Target, a DUF2188 domain-containing protein from Bacillota (possibly one domain of a longer chain): MPWTEKDYPDAMKNLEEKTRNKAIEIANSLLDDDYDEPRSIAIAITQAKEWASKIKIIQANGDHQHVVPHNGQWAILREGNERVSHVYDTKEEALKKAKEMGKNENVRVIVHKKDGKIQDNLIP

Starting design, an 85-residue minibinder: GKTADEKFDLILDGNIELAEEFKEEVSDSQMEILIDKMADDTVDTFFDVYADFFKDNDDYSEDTIEELREEFREKAVEAYEEVLQ

Structure prediction before any mutation:
């Protein structure tokens, strides 16, 4: 039987509502994958807290997403990272994904040319 | 039944597997801050969710639980650093 916003584990009672609802979602998903109940709850709470913290850290720092050439393909690189996060065959595919990520995170999308120099700075 | 160490390892392994996806969306400097928080959250949540296990098991005194908290935190930090940095 799945957890709900009105019937959730006691361990979730002190979470902020948004974080608790995320924890409920994750816990139910883990139960569907045959995790036992205590394990599902413990993982879900931790993951929901990390999800909430990542959002706050990203928003506070204003880190931008970059669309960069990468090994003959196109990739998304978060400002400050050494590793790309997503790799696509075309610039258009990479740009589409980067705009979705930038909109969700309220950050800019920095588009690079094939030679690596900056082409555009977009607000998604 | 499983020991406290074995239960914690299963929780940590599950969290590590899911946390790898965060790596692509957070800067390296932001990740250092997040790792400390993740380790604290993992340990605190484990002991909260498994409180009845410890209450029902005389092998785990309050002093032993406190030593385990510190041990598990160090293990979590090391694990998160290895996979996220």

The site runs along a helical stretch of the target, largely nonpolar from P38 to I45 and more polar from T46 to K54, with I57 beyond. The binder lays its first two helices against it. All structures and binding effects here are predictions from modelled interfaces, and none has been measured.

The first variant, Q30F in helix 2, is predicted to impair binding severely. The binder's glutamine lies against target I57 and hydrogen-bonds to D63, whereas with phenylalanine no reliable complex emerges. A ring cannot make that bond and may also be too bulky.

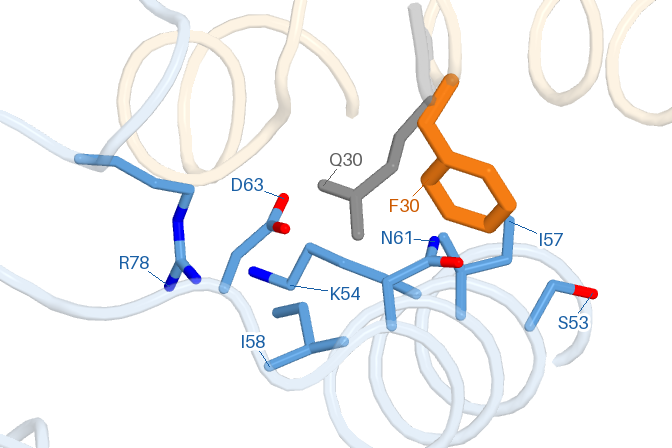
Q30F near target I57 and D63, with the old side chain gray, the new one orange and target residues blue. In every panel, a dashed line is a polar contact in that particular model; only those that persist from model to model count as bonds in the text.

E25D+V26Q+K37Q leaves computed binding about level. Binder position 25 gives up its salt bridge to target K54, loop position 26 now only grazes that lysine, and some packing on target I43 and I57 goes. Binder Q37 hydrogen-bonds to target E50 and S53, which may compensate. The starting design stays.

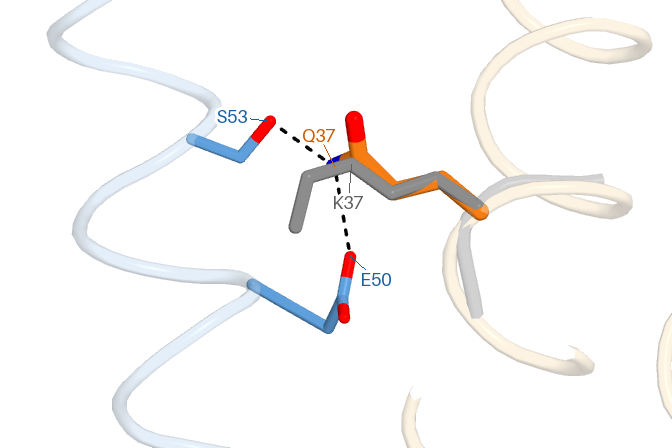
K37Q beside target E50 and S53.

E24K, in helix 1, scores below the starting design. Neither side chain touches the target consistently, although binder Y50 loses its hydrogen bond to the backbone of target R39. The contacts do not explain how this distant charge reversal acts.

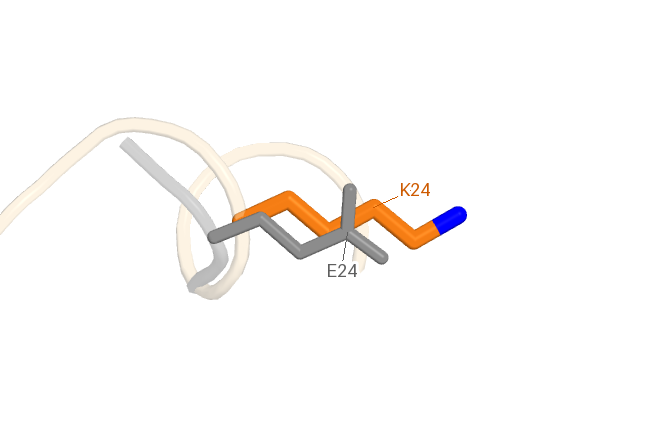
E24K, with no target residue close enough to draw.

With I11M, also in helix 1, computed binding goes up. The isoleucine touches target R39, A42 and I43, while the methionine settles on A42. The gain is not from broader contact, so perhaps a flexible, unbranched chain fits more comfortably. This becomes the best design so far.

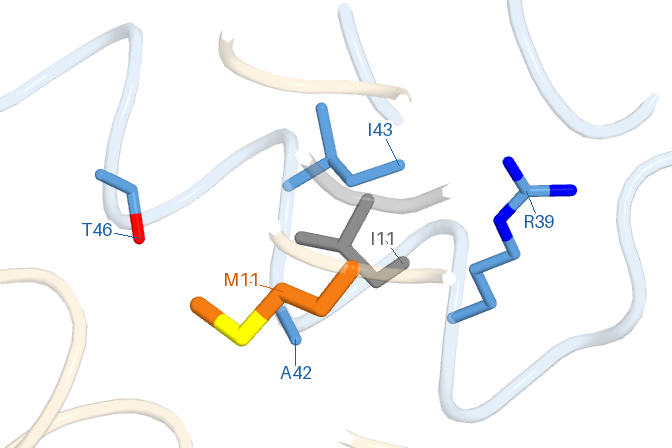
I11M among target R39, A42, I43 and T46.

T42I, in helix 2, underperforms by a wide margin in silico. The binder's threonine only brushes target T46, and isoleucine packs against it. The added contact does not account for the loss, though crowding between the helices might.

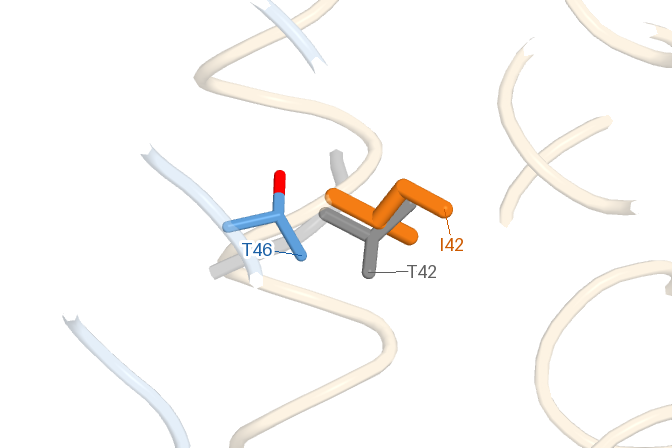
T42I next to target T46.

L10M+E25A+V49Q sends computed binding sharply down, and the model cannot place the binder with confidence. Binder L10 had rested on target R39, E25 had paired with K54, and V49 had covered P38, I41 and A42. Losing the salt bridge or putting an amide on a nonpolar patch could each be costly, but the effects cannot be separated.

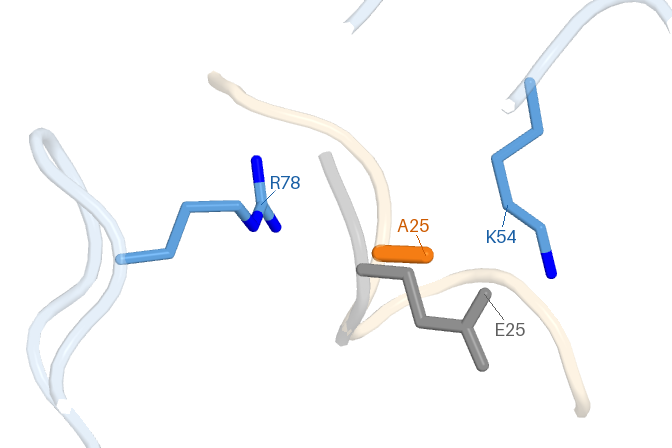
E25A near target K54 and R78, overlaid on the earlier pose.

L18Y, in helix 1, is predicted to improve binding. Leucine packs only on target Q47, while tyrosine also reaches target I26 and I43. The broader ring plausibly outweighs the loss of a backbone hydrogen bond between binder N15 and target Q47. Y18 joins M11 in the best design so far.

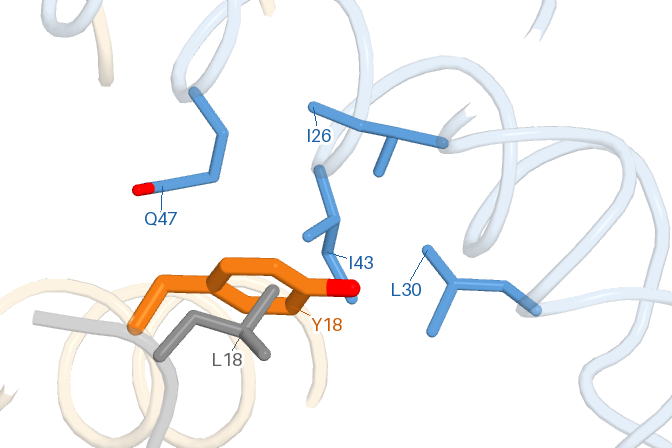
L18Y with target I26, L30, I43 and Q47.

A19I+D41E+V49I is predicted to be strongly deleterious, and no dependable pose is found. All three changes enlarge a binder side chain: A19 at the edge of target Q47, D41 against K49 and E50, and V49 on the patch around P38. Crowding is a reasonable guess, though where is unclear.

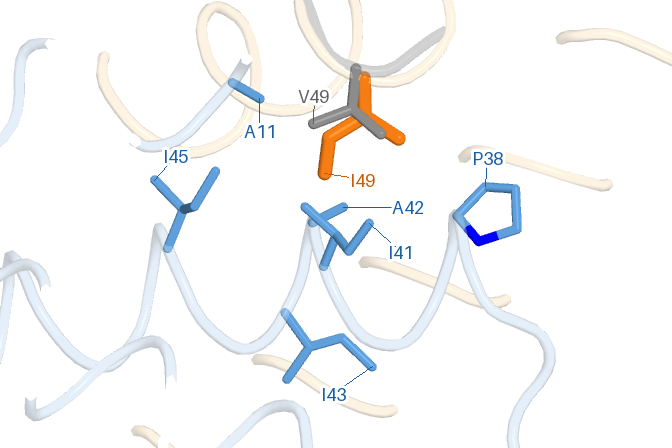
V49I near target P38, I41 and A42, overlaid on the earlier pose.

D41Q alone also scores far below the best design so far, with no convincing complex. The binder's aspartate in helix 2 packs on target K49 but sits near the like-charged E50. Removing that apparent repulsion does not help, which suggests that its shortness or its attraction to the lysine matters more.

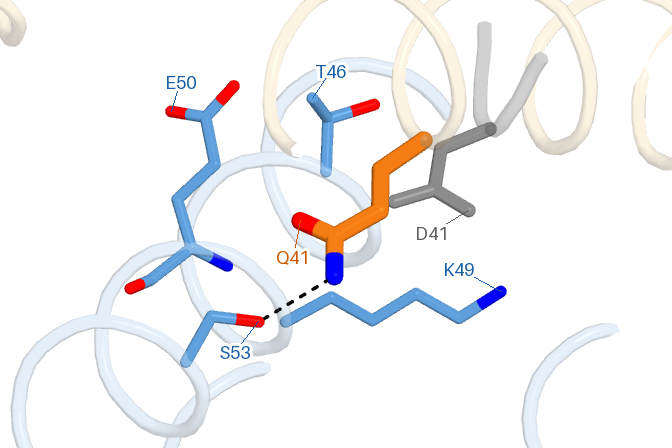
D41Q near target T46, K49, E50 and S53.

Computed binding falls steeply with G14A+E17D+Y50Q, and the docking becomes uncertain. Binder G14 and E17 had made only glancing contacts, whereas Y50 had packed on target P38 and hydrogen-bonded to the R39 backbone. The lost ring is an obvious suspect, but a methyl added at position 14 could also interfere.

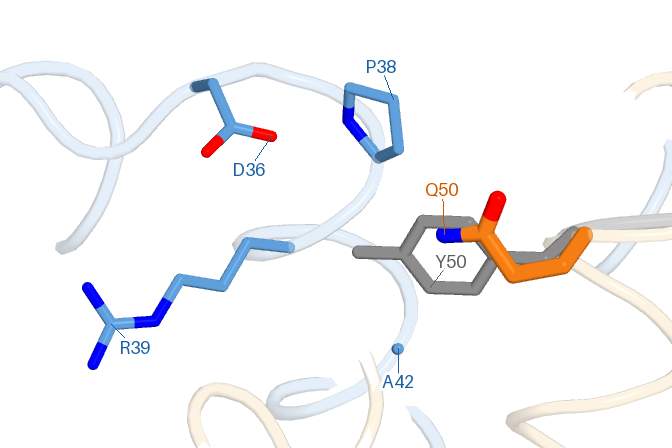
Y50Q near target P38 and R39, overlaid on the earlier pose.

Q30I+T45F+Y50I likewise underperforms badly in silico, without a trustworthy pose. It removes the hydrogen-bonding groups of binder Q30, here paired with target N61, and of Y50. It also puts a large ring where binder T45 meets target A42 and I45. Any of these could be responsible.

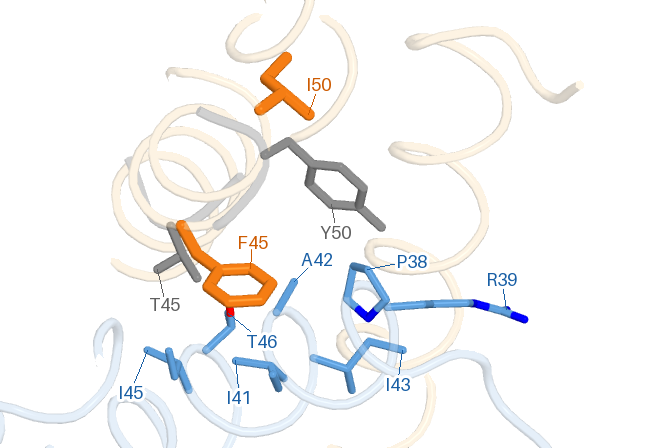
T45F and Y50I along target P38, R39, A42 and I45, overlaid on the earlier pose.

G14Q+N15L+T45M is predicted to impair binding greatly, again leaving the binder's position unresolved. Binder N15 can no longer offer its amide to target Q47, and positions 14 and 45 acquire long side chains. The close approach to the target helix may leave no room for them.

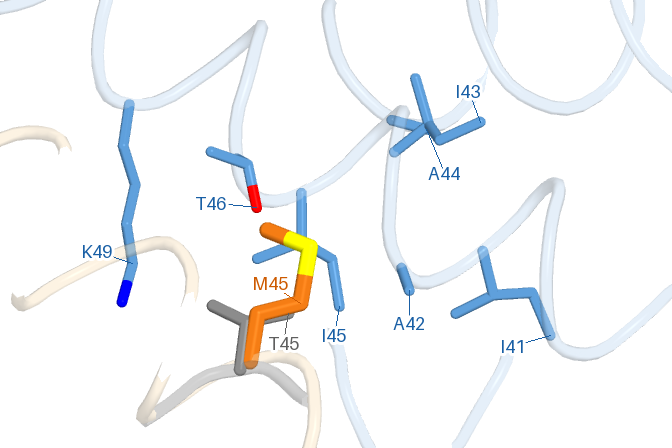
T45M near target A42, I45 and T46, overlaid on the earlier pose.

Y80Q, in helix 3, is predicted to be roughly neutral. The tyrosine just skims target T46, and glutamine makes no lasting contact. Elsewhere, contacts with target Y35, K54 and I58 appear as packing on I43 and S53 fades. The position seems peripheral, and the change is not kept.

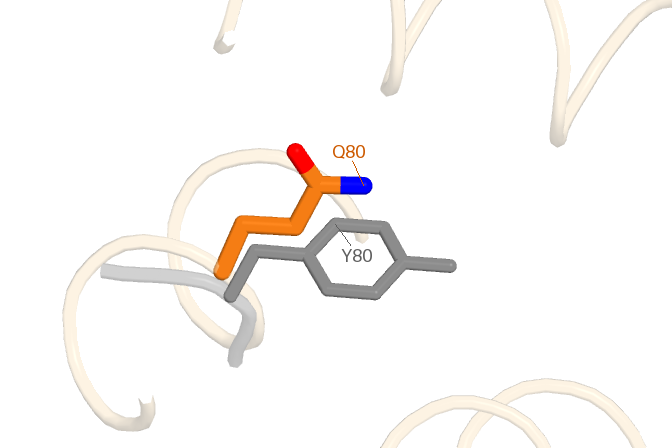
Y80Q, with no target residue close enough to draw.

F22L, in helix 1, outperforms the best design so far in silico. Phenylalanine spans target E50 and K54, while leucine keeps only K54. Binder Y18 now packs on E50 and leaves target I26 and I43, and binder N15 loses its hydrogen bond to target Q47. The smaller residue may let the tyrosine seat better. L22 is carried forward.

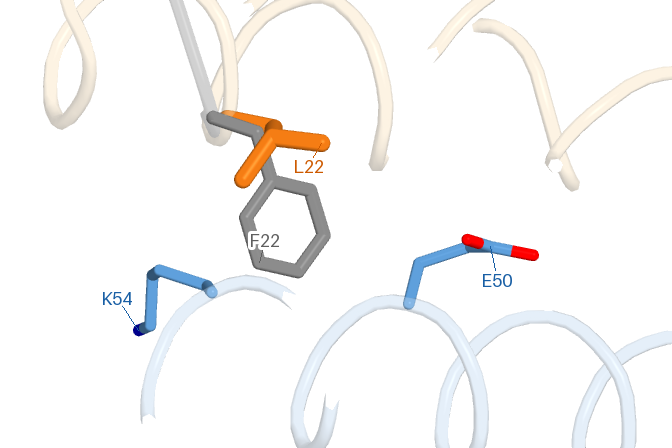
F22L beside target E50 and K54.

With Y18L+E32D+K37Q, computed binding drops heavily. Binder Y18 had covered target Q47, E50 and W51, but leucine reaches only Q47. Binder Q37 forfeits the lysine's salt bridge to target E50 and hydrogen bond to S53, while position 32 stays off the interface. Binder N15 regains hydrogen bonds to target Q47, evidently not enough. The loss fits the earlier benefit of tyrosine, although K37Q may contribute.

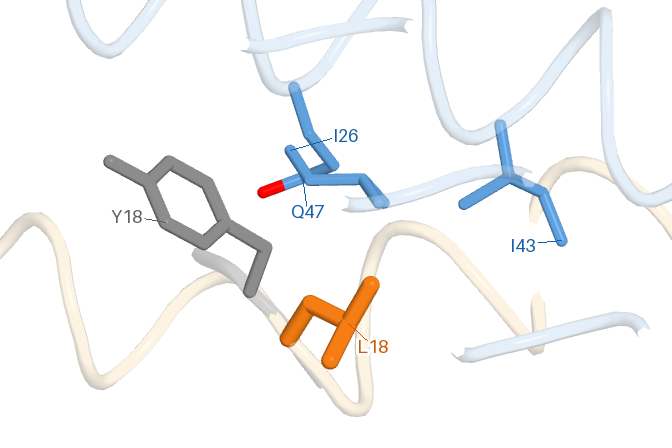
Y18L with target I26, I43 and Q47.

D41Q, now in the design carrying L22, is again predicted to be highly deleterious. Glutamine still packs on target K49, but the binder shifts, and its K37 loses the salt bridge to target E50 and the hydrogen bond to S53. The aspartate may help hold helix 2 in register.

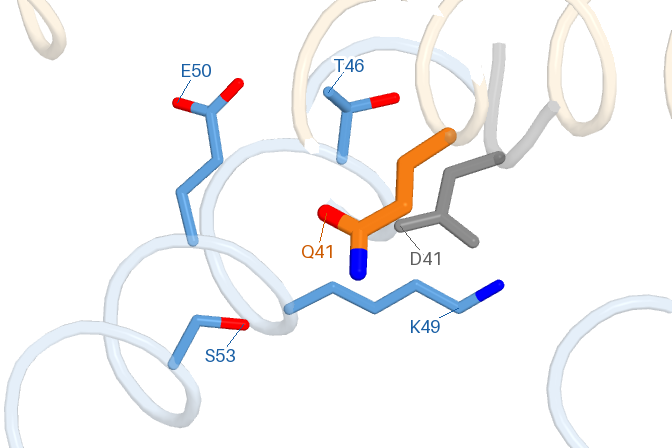
D41Q with target K49, E50 and S53 nearby.

V49T, in helix 2, scores far below the best design so far. Threonine has nearly the shape of valine and touches the same target residues, P38, I41 and A42. Burying a hydroxyl on this nonpolar patch is a likely cost, though small shifts elsewhere also bring binder K23 near the like-charged target R83.

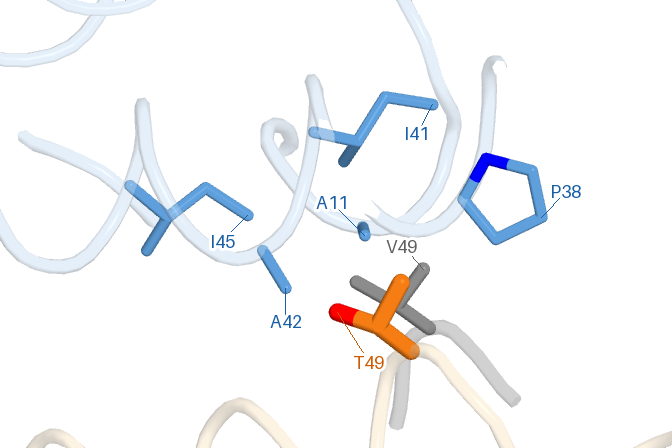
V49T against target P38, I41 and A42.

N15M+K23R+T45V is predicted to be beneficial. Binder M15 packs on target Q47 as well as T46, and V45 keeps the threonine's contacts with target A42 and I45 while replacing a hydroxyl with a methyl. Binder R23 sits near target R83, hardly an obvious advantage. Meanwhile binder Y18 gains a hydrogen bond to the backbone of target W51, and D41 a salt bridge to target K49. Better nonpolar packing is a plausible explanation, but no single change can be credited. All three are kept.

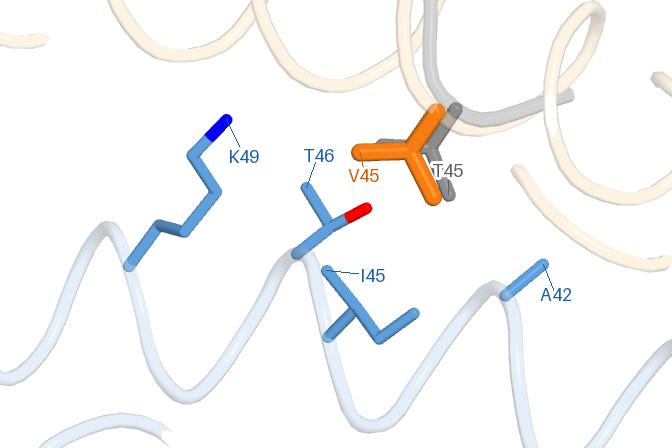
T45V beside target A42, I45, T46 and K49.

That variant is the best overall. It carries I11M+N15M+L18Y+F22L+K23R+T45V, has a confidently modelled interface, and is predicted to bind far better than the start.

Final design: GKTADEKFDLMLDGMIEYAEELREEVSDSQMEILIDKMADDTVDVFFDVYADFFKDNDDYSEDTIEELREEFREKAVEAYEEVLQ

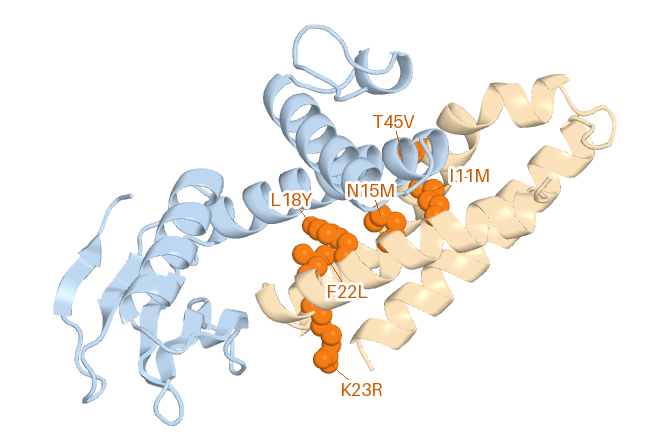
The final complex, with the target pale blue, the binder pale orange and the changed side chains as orange spheres.

For this target, the predictions favor compact nonpolar side chains on the patch from P38 to I45. The best design has valines at binder positions 45 and 49, flanked by L10 on target R39 and Y50 on P38 and the R39 backbone. Along helix 1, they favor methionine at 11, tyrosine at 18 across target Q47, E50 and W51, and leucine at 22 against K54, with methionine at 15 supported only in combination. At the polar end, they favor keeping binder D41 by target K49 and binder Q30 by I57 and D63. Binder K37 and E25 pair with target E50 and K54, though one variant replaced both with little predicted effect.

The changes to avoid, by the same predictions, are a hydroxyl at binder position 49, glutamine at 41, phenylalanine at 30, isoleucine at 42 and lysine at 24. Larger side chains at 14, 45 and 49 and loss of the Y50 ring are also suspect, although these were tried only alongside other changes.